Target: glutaredoxin domain-containing protein from Paenibacillus

Target sequence: MENVIVYTSNNCPHCKQVKGYLTEQGIGFEERNIETNDEFAQQVWDMGVRAVPLTIIGEHRILGMNKLQFNKALNPEA

Starting minibinder: PPKRRARILVPASDYEEAEEEGIDEEDAYAMVFWRLYDVEASEEELRRILREIRRYYRRRGIRFRIRVSYQ

This is the structural model for those sequences.
């Protein structure tokens, strides 16, 4: 089973859009809010990423709200 | 005075940082950027550091938050 992780922060419109999009697609995900646990912030920092939302789907890393990248990650080749 | 290690997390709506990440300005307003500082400081030194961080963002009109975690 492929796990989906969404790193978020408070007051983050694209974070809300990503969660809404995934929910609309019927896809479960684990939310990791960088403000509730600084270890989540460290994980993103160690990846070299300085912004949220960041979505991890398998080996795909999707920064921001990007439906094309989400579609590729969720529907690889036919 | 004794020094402690602290981690300072500063989430901010900092669209200037968006250019370094290759993010369009329109998207930058919808995302959260943040900085992580790992410091070893006394209480007085930490207070000075936090004051400078607040000054930096306030002078630029950037919304931000600060969380301090001691290690």
């Amino acid at each position: 089973m492929e796990n989906v992780i969404v790193y978020t922060s408070n007051n983050c419109p694209h974070c809300k859009q990503v969660k809404g999009y995934l929910t609309e697609q019927g896809i479960g995900f684990e939310e990791r809010n960088i403000e509730t646990n600084d270890e989540f912030a460290q994980q993103v920092w160690d990846m070299g990423v300085r912004a949220v939302p960041l979505t991890i789907i398998g080996e795909h890393r999707i920064l921001g709200m990007n439906k094309l990248q989400f579609n590729k990650a969720l529907n690889p080749e036919a | 005075p004794p020094k402690r290690r602290a981690r300072i997390l500063v989430p901010a709506s900092d669209y200037e940082e968006a250019e370094e990440e290759g993010i369009d300005e329109e998207d930058a307003y919808a995302m959260v950027f943040w900085r992580l500082y790992d410091v070893e400081a006394s209480e007085e030194e930490l207070r000075r550091i936090l004051r400078e961080i607040r000054r930096y963002y306030r002078r630029r009109g950037i919304r931000f938050r600060i969380r301090v975690s001691y290690q």

Every structure and every effect on binding described here was computed with a prediction model, and none was measured.

## Step 1: positions 7, 27 and 35

The binder substitutions p.Arg7Ser, p.Asp27Asn and p.Arg35Asp gave a large predicted loss against the starting design. Binder Arg7 had formed salt bridges with target Asp38 and Glu39, which serine could not replace. That may have contributed, but the variant could not be placed reliably, and the start remained the current lead.

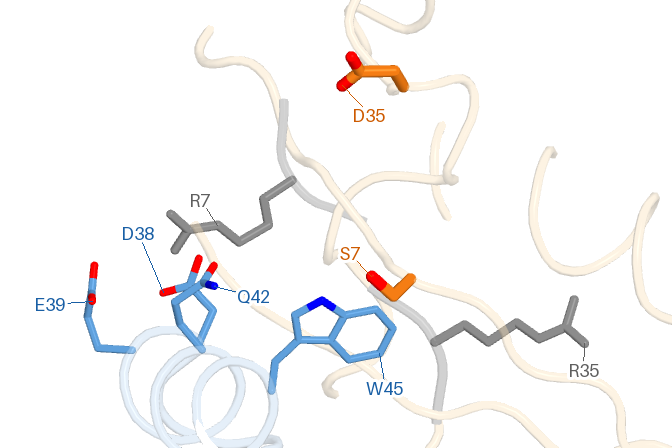
Substitutions p.Arg7Ser and p.Arg35Asp are overlaid on the earlier pose, with old side chains gray, new ones orange, and target Asp38, Glu39, Gln42 and Trp45 blue. The close-ups each come from a single predicted structure, whose polar contacts are dashed; the text goes by what most predictions agree on, which may be fewer bonds.

## Step 2: positions 30, 32 and 36

Computed binding went down with p.Ala30Arg, p.Val32His and p.Leu36Met. Binder Ala30 had rested against target Pro13 and His14, and binder Val32 against target Ser9, Cys12 and Val52. Larger, polar replacements may have crowded these sites, though no dependable pose emerged to show it.

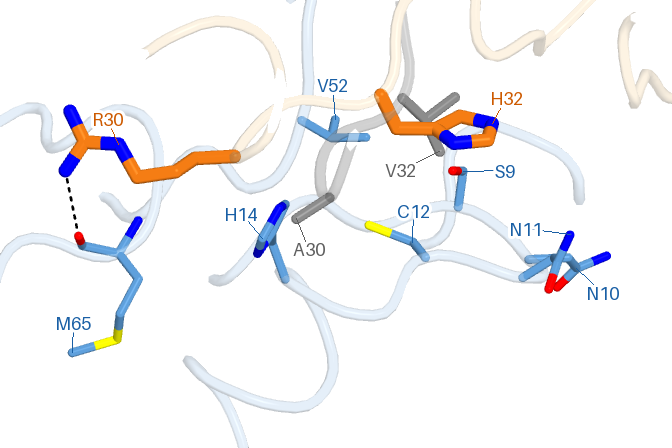
Substitutions p.Val32His and p.Ala30Arg are shown with target Ser9, Cys12, His14 and Val52.

## Step 3: positions 28, 30 and 31

With p.Ala28Glu, p.Ala30Asn and p.Met31Ala, the design was far less likely to bind, by the model. The binder's loop residue Met31 had reached target His14, Val52, Pro53, Leu63 and Gly64. Alanine probably could not cover that surface, but its effect was not isolated and the new placement was uncertain.

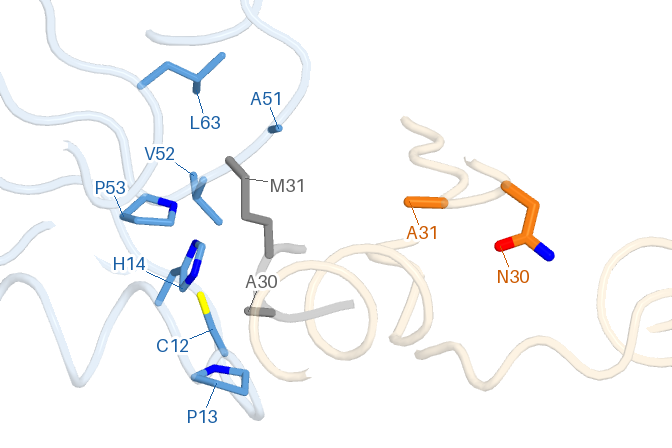
Substitutions p.Met31Ala and p.Ala30Asn are overlaid on the earlier pose beside target Pro13, His14, Val52 and Leu63.

## Step 4: positions 7, 32 and 63

Combining p.Arg7Met, p.Val32Ser and p.Arg63Trp brought a large predicted loss, and no convincing complex. Binder Arg63 had made no lasting target contact, so the likelier causes were the charge removed at binder position 7 and the nonpolar surface removed at 32.

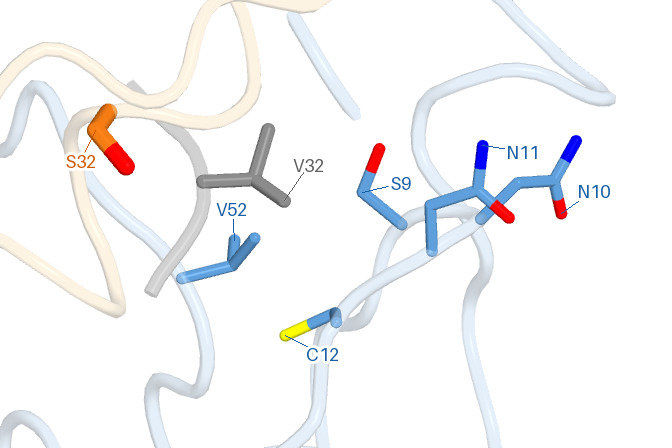
Substitution p.Val32Ser is overlaid on the earlier pose near target Ser9, Cys12 and Val52.

## Step 5: position 30

On its own, p.Ala30Val sent computed binding sharply down. Ala30, in the binder's second helix, had shared a backbone hydrogen bond with target His14. A branched side chain probably suited that close approach poorly, although the model gave no trustworthy pose to inspect.

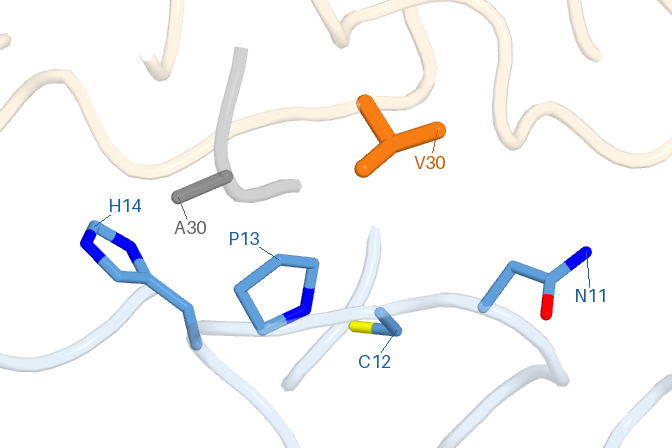
Substitution p.Ala30Val is overlaid on the earlier pose beside target Cys12, Pro13 and His14.

## Step 6: positions 29, 30 and 34

Together, p.Tyr29Gly, p.Ala30Gly and p.Trp34Phe produced a large predicted gain, and the variant became the current lead. Binder Gly30 gave up side-chain packing but kept the backbone bond to target His14. On the binder's second strand, Phe34 retained tryptophan's contacts with target Ile34, Ala41, Val44, Trp45 and Arg50, and added Ala51. The smaller ring may have suited this largely nonpolar pocket, but no single substitution could be credited.

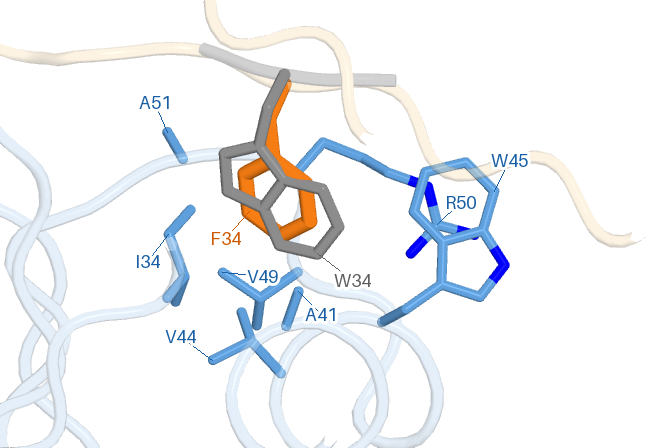
Substitution p.Trp34Phe is shown among target Ile34, Ala41, Val44, Trp45, Arg50 and Ala51.

## Step 7: positions 11, 29 and 36

The set p.Pro11Leu, p.Gly29Tyr and p.Leu36Gln made the design less likely to bind than the current lead, by the model. Binder Gln36 hydrogen-bonded to target Gln42 but lacked leucine's contact with target Ala41. Binder Arg7 also lost its salt bridge to target Asp38, and new hydrogen bonds apparently did not compensate.

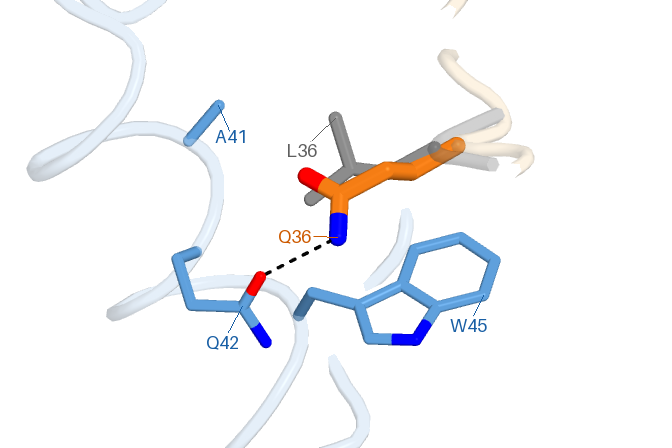
Substitution p.Leu36Gln is shown with target Ala41, Gln42 and Trp45.

## Step 8: position 34

A large predicted loss followed p.Phe34Ile. The binder's ring had touched six target residues, whereas the isoleucine variant had no reliable placement. Hydrophobicity alone seemed insufficient for this pocket, which probably needed the reach and flat face of a ring.

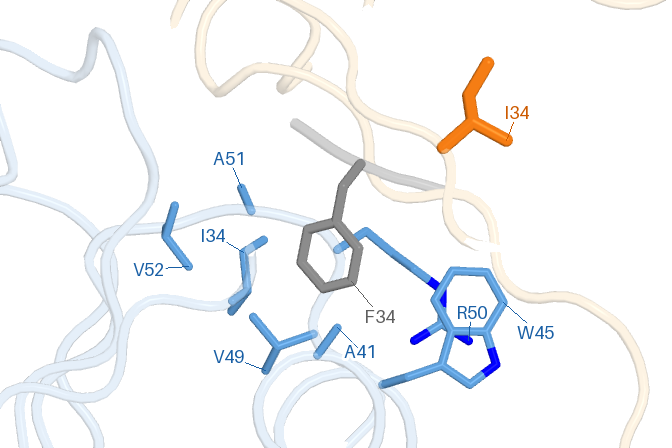
Substitution p.Phe34Ile is overlaid on the earlier pose among target Ile34, Ala41, Trp45 and Arg50.

## Step 9: position 13

Computed binding went up with p.Ser13Val, which joined the step 6 substitutions in the current lead. Neither serine nor valine in this binder loop made persistent contact with the target, and binder Met31 lost its contact with target Pro53. The contacts did not explain the gain.

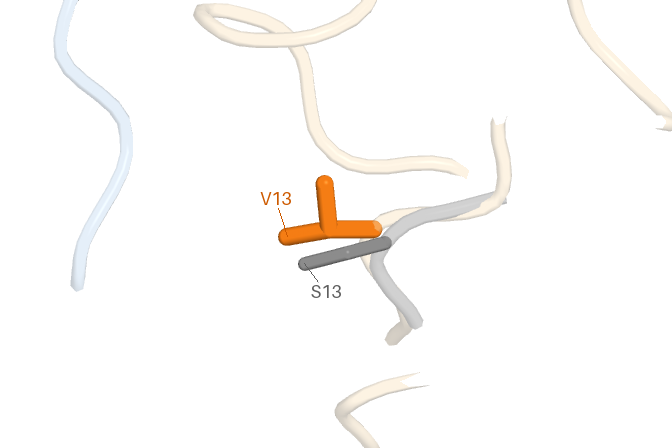
Substitution p.Ser13Val is shown with no target residue near enough to draw.

## Step 10: positions 9, 30 and 36

Introducing p.Leu9Ile, p.Gly30Ile and p.Leu36Phe drove computed binding far down. On the binder's first strand, residue 9 traded target Ile34, Glu35 and Ala41 for Asp38, which lost its salt bridge to binder Arg7. Binder Ile30 added packing against target Pro13 and His14, and binder Phe36 kept leucine's partners. Either the disturbed strand contacts or the added bulk could have been responsible.

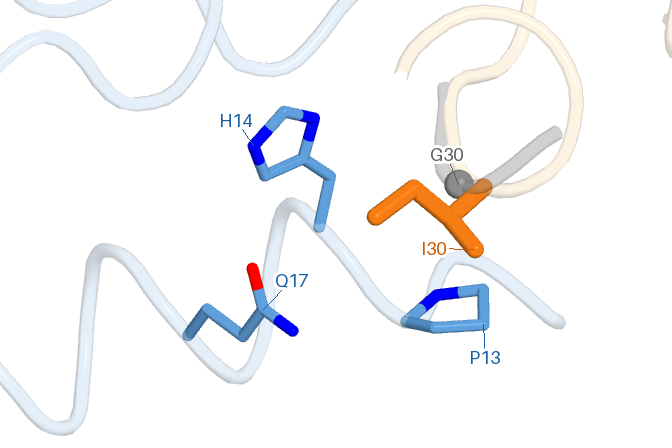
Substitution p.Gly30Ile is shown with target Pro13, His14 and Gln17.

## Step 11: positions 31, 34 and 35

The model rated a design carrying p.Met31Tyr, p.Phe34Asp and p.Arg35Thr much less likely to bind, and could not settle its position. Aspartate offered a charge to the target's nonpolar pocket in place of a ring. Burying an unpaired charge is costly, making this a plausible cause among the three.

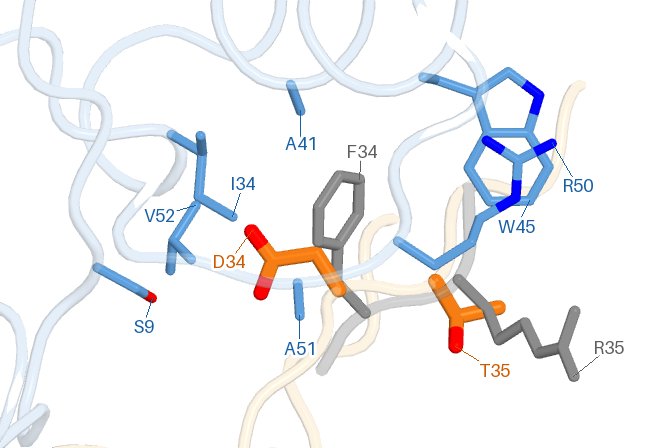
Substitutions p.Phe34Asp and p.Arg35Thr are overlaid on the earlier pose near target Ile34, Ala41, Trp45 and Arg50.

## Step 12: positions 29, 30 and 34

Reversing step 6 through p.Gly29Tyr, p.Gly30Ala and p.Phe34Trp caused a large predicted loss. Binder Ala30 regained packing against target Pro13 and His14, and binder Trp34 additionally reached target Val52. However, binder Leu9 lost target Ala41, and binder Arg67 lost its salt bridge to target Glu35. The larger residues may have gained local contacts at the expense of others.

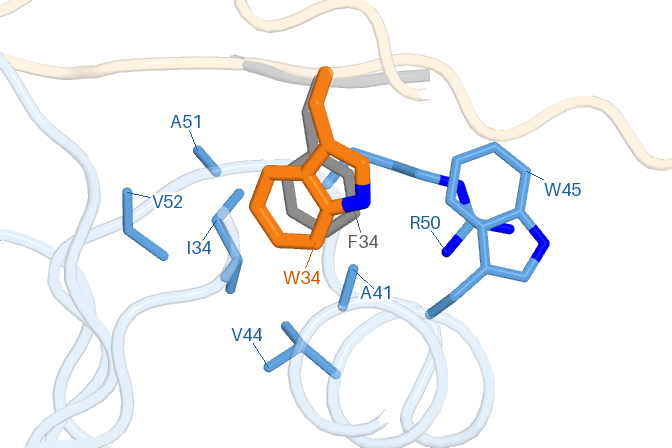
Substitution p.Phe34Trp is shown among target Ile34, Ala41, Trp45 and Val52.

## Step 13: position 34

With p.Phe34Tyr, computed binding went down. Binder Tyr34 kept the ring's contacts and added hydrogen bonds to the backbone of target Ala41, Trp45 and Val49. Binder Arg67 exchanged its salt bridge with target Glu35 for a bond to that residue's backbone. The new bonds may not have repaid the cost of removing the hydroxyl from water.

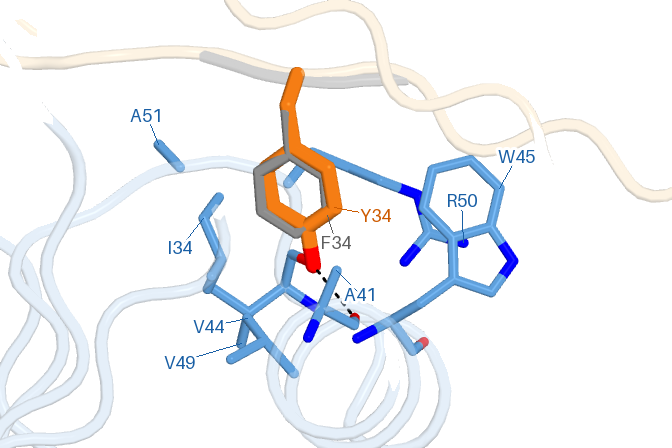
Substitution p.Phe34Tyr is shown with target Ala41, Trp45, Val49 and Arg50.

## Step 14: positions 27, 67 and 69

The combination of p.Asp27Leu, p.Arg67Glu and p.Ser69Glu led to a large predicted loss. On the binder's third strand, Glu67 put a negative charge beside target Glu35, where arginine had made a salt bridge. Binder Glu69 lay against target Asp38. Repulsion from this acidic stretch was a likely contributor.

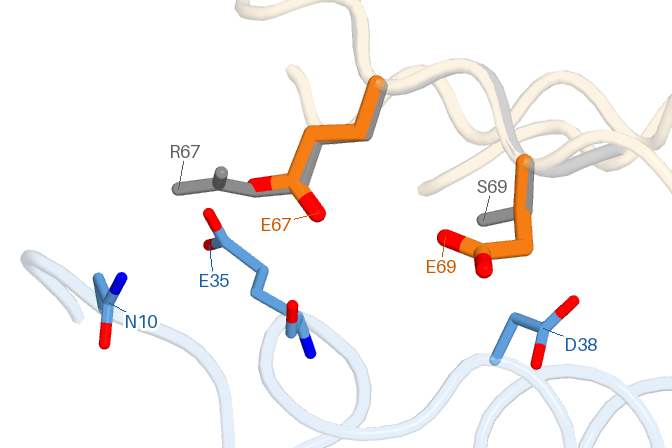
Substitutions p.Arg67Glu and p.Ser69Glu are shown with target Asn10, Glu35 and Asp38.

## Step 15: positions 7, 30 and 32

After p.Arg7His, p.Gly30Val and p.Val32Leu, binding was far less likely, by the model. Binder His7 hydrogen-bonded to target Asp38 but made neither of arginine's salt bridges, and binder Leu32 lost valine's contact with target Ser9. Binder Val30 kept the backbone bond to target His14, though step 5 suggested that valine carried its own cost there.

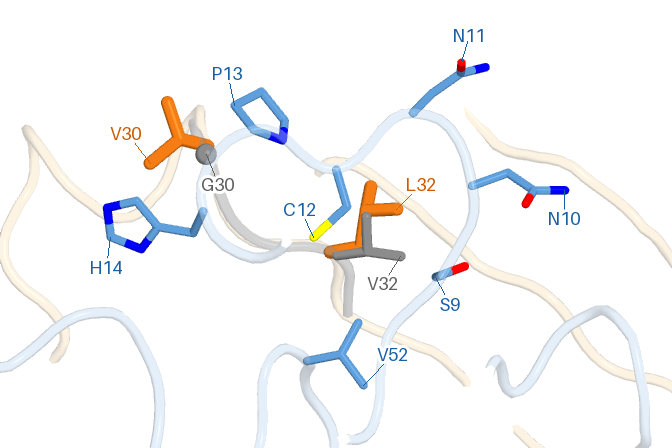
Substitutions p.Val32Leu and p.Gly30Val are shown with target Ser9, Cys12, Pro13, His14 and Val52.

## Step 16: positions 9, 29 and 30

Computed binding fell steeply with p.Leu9Tyr, p.Gly29Ile and p.Gly30Phe. Binder Phe30 lay against target Pro13 and His14, but binder residues 9 and 36 both lost target Ala41, and binder Arg65 lost its hydrogen bond to target Asn10. The extra bulk may have shifted how the binder sat.

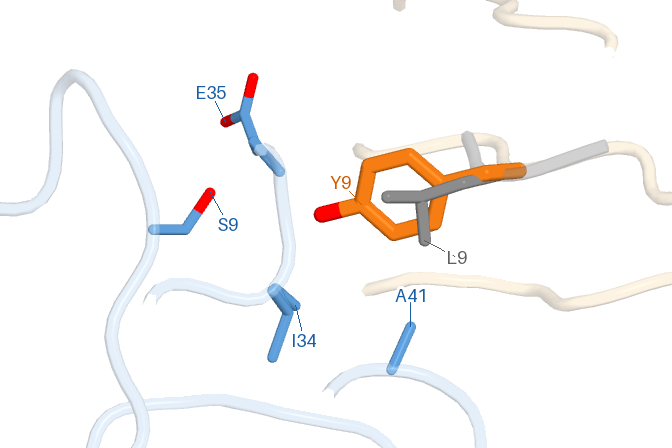
Substitution p.Leu9Tyr is shown with target Ser9, Ile34, Glu35 and Ala41.

## Step 17: position 27

The substitution p.Asp27Glu left computed binding essentially unchanged and was not carried forward. Binder Glu27 stayed against target His14 and added a hydrogen bond to it, while binder Met31 lost contact with that histidine. With the charge preserved, these changes may have offset each other.

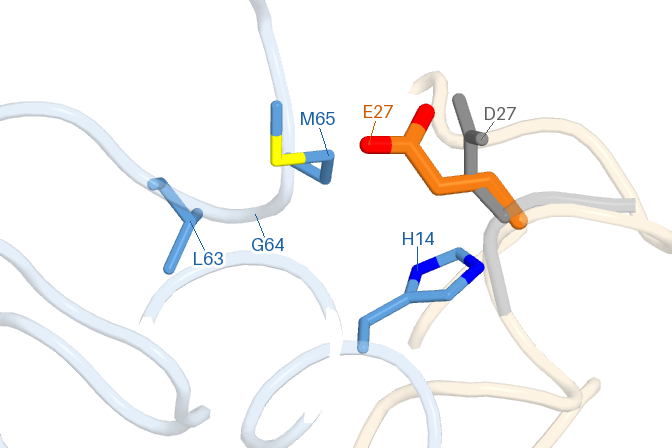
Substitution p.Asp27Glu is shown with target His14, Leu63, Gly64 and Met65.

## Step 18: position 9

By itself, p.Leu9Glu gave a large predicted loss. Binder Leu9 had packed against target Ile34, Glu35 and Ala41, whereas glutamate only grazed them. It probably both sacrificed nonpolar packing and met repulsion from target Glu35 and Asp38.

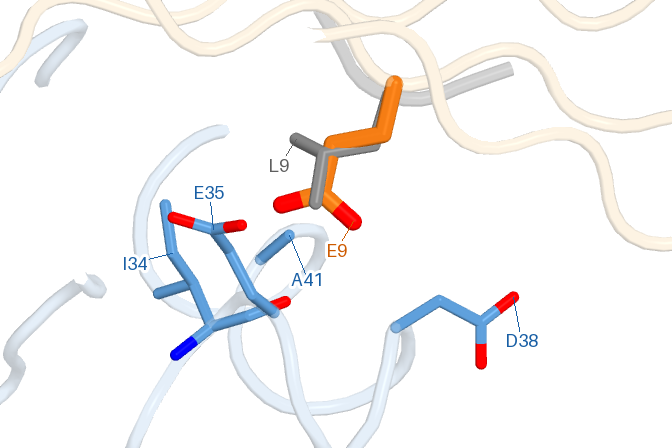
Substitution p.Leu9Glu is shown with target Ile34, Glu35, Asp38 and Ala41.

## Step 19: positions 9, 30 and 34

With p.Leu9Tyr, p.Gly30Met and p.Phe34Leu, computed binding dropped far below that of the current lead. Binder Leu34 kept the backbone bond to target Arg50 but packed only against target Ile34 and Ala41. Binder Tyr9 now lay against target Asp38, which lost its salt bridge to binder Arg7. An underfilled pocket fitted the lesson of step 8, though all three substitutions could have contributed.

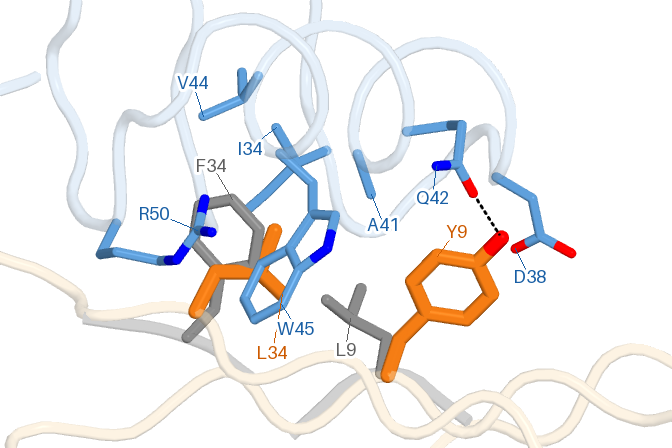
Substitutions p.Phe34Leu and p.Leu9Tyr are shown with target Ile34, Asp38, Ala41, Gln42 and Trp45.

## The final design

The best design came from step 9 and carried p.Ser13Val, p.Tyr29Gly, p.Ala30Gly and p.Trp34Phe. It showed a large predicted gain over the start, with a confidently modelled interface.

Final sequence: PPKRRARILVPAVDYEEAEEEGIDEEDAGGMVFFRLYDVEASEEELRRILREIRRYYRRRGIRFRIRVSYQ

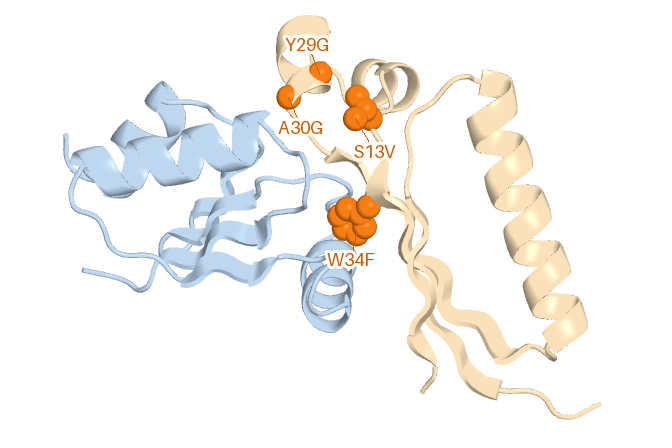
The final complex is shown with the target pale blue, the binder pale orange and the side chains that differ from the start as orange spheres.

## What the predictions favored

The modelled interface rested on backbone hydrogen bonds from binder positions 30, 32 and 34 to target His14, Val52 and Arg50, respectively. At binder position 34, the predictions favored phenylalanine, a nonpolar ring spanning the pocket beside target Trp45. At binder position 30 they favored a very small residue, although the glycines at 29 and 30 were only ever introduced together with Phe34. Binder Leu9, Met31, Val32 and Leu36 supplied the surrounding packing, with only Leu9 tested alone, and Val13 helped for no evident reason. Binder Arg7, Arg65 and Arg67 complemented the acidic target residues Glu35, Asp38 and Glu39.

On the binder, the predictions argued against bulk at position 30, a non-aromatic or hydroxyl-bearing side chain at 34, removal of the salt-bridging arginines, and negative charges facing the target's acidic stretch.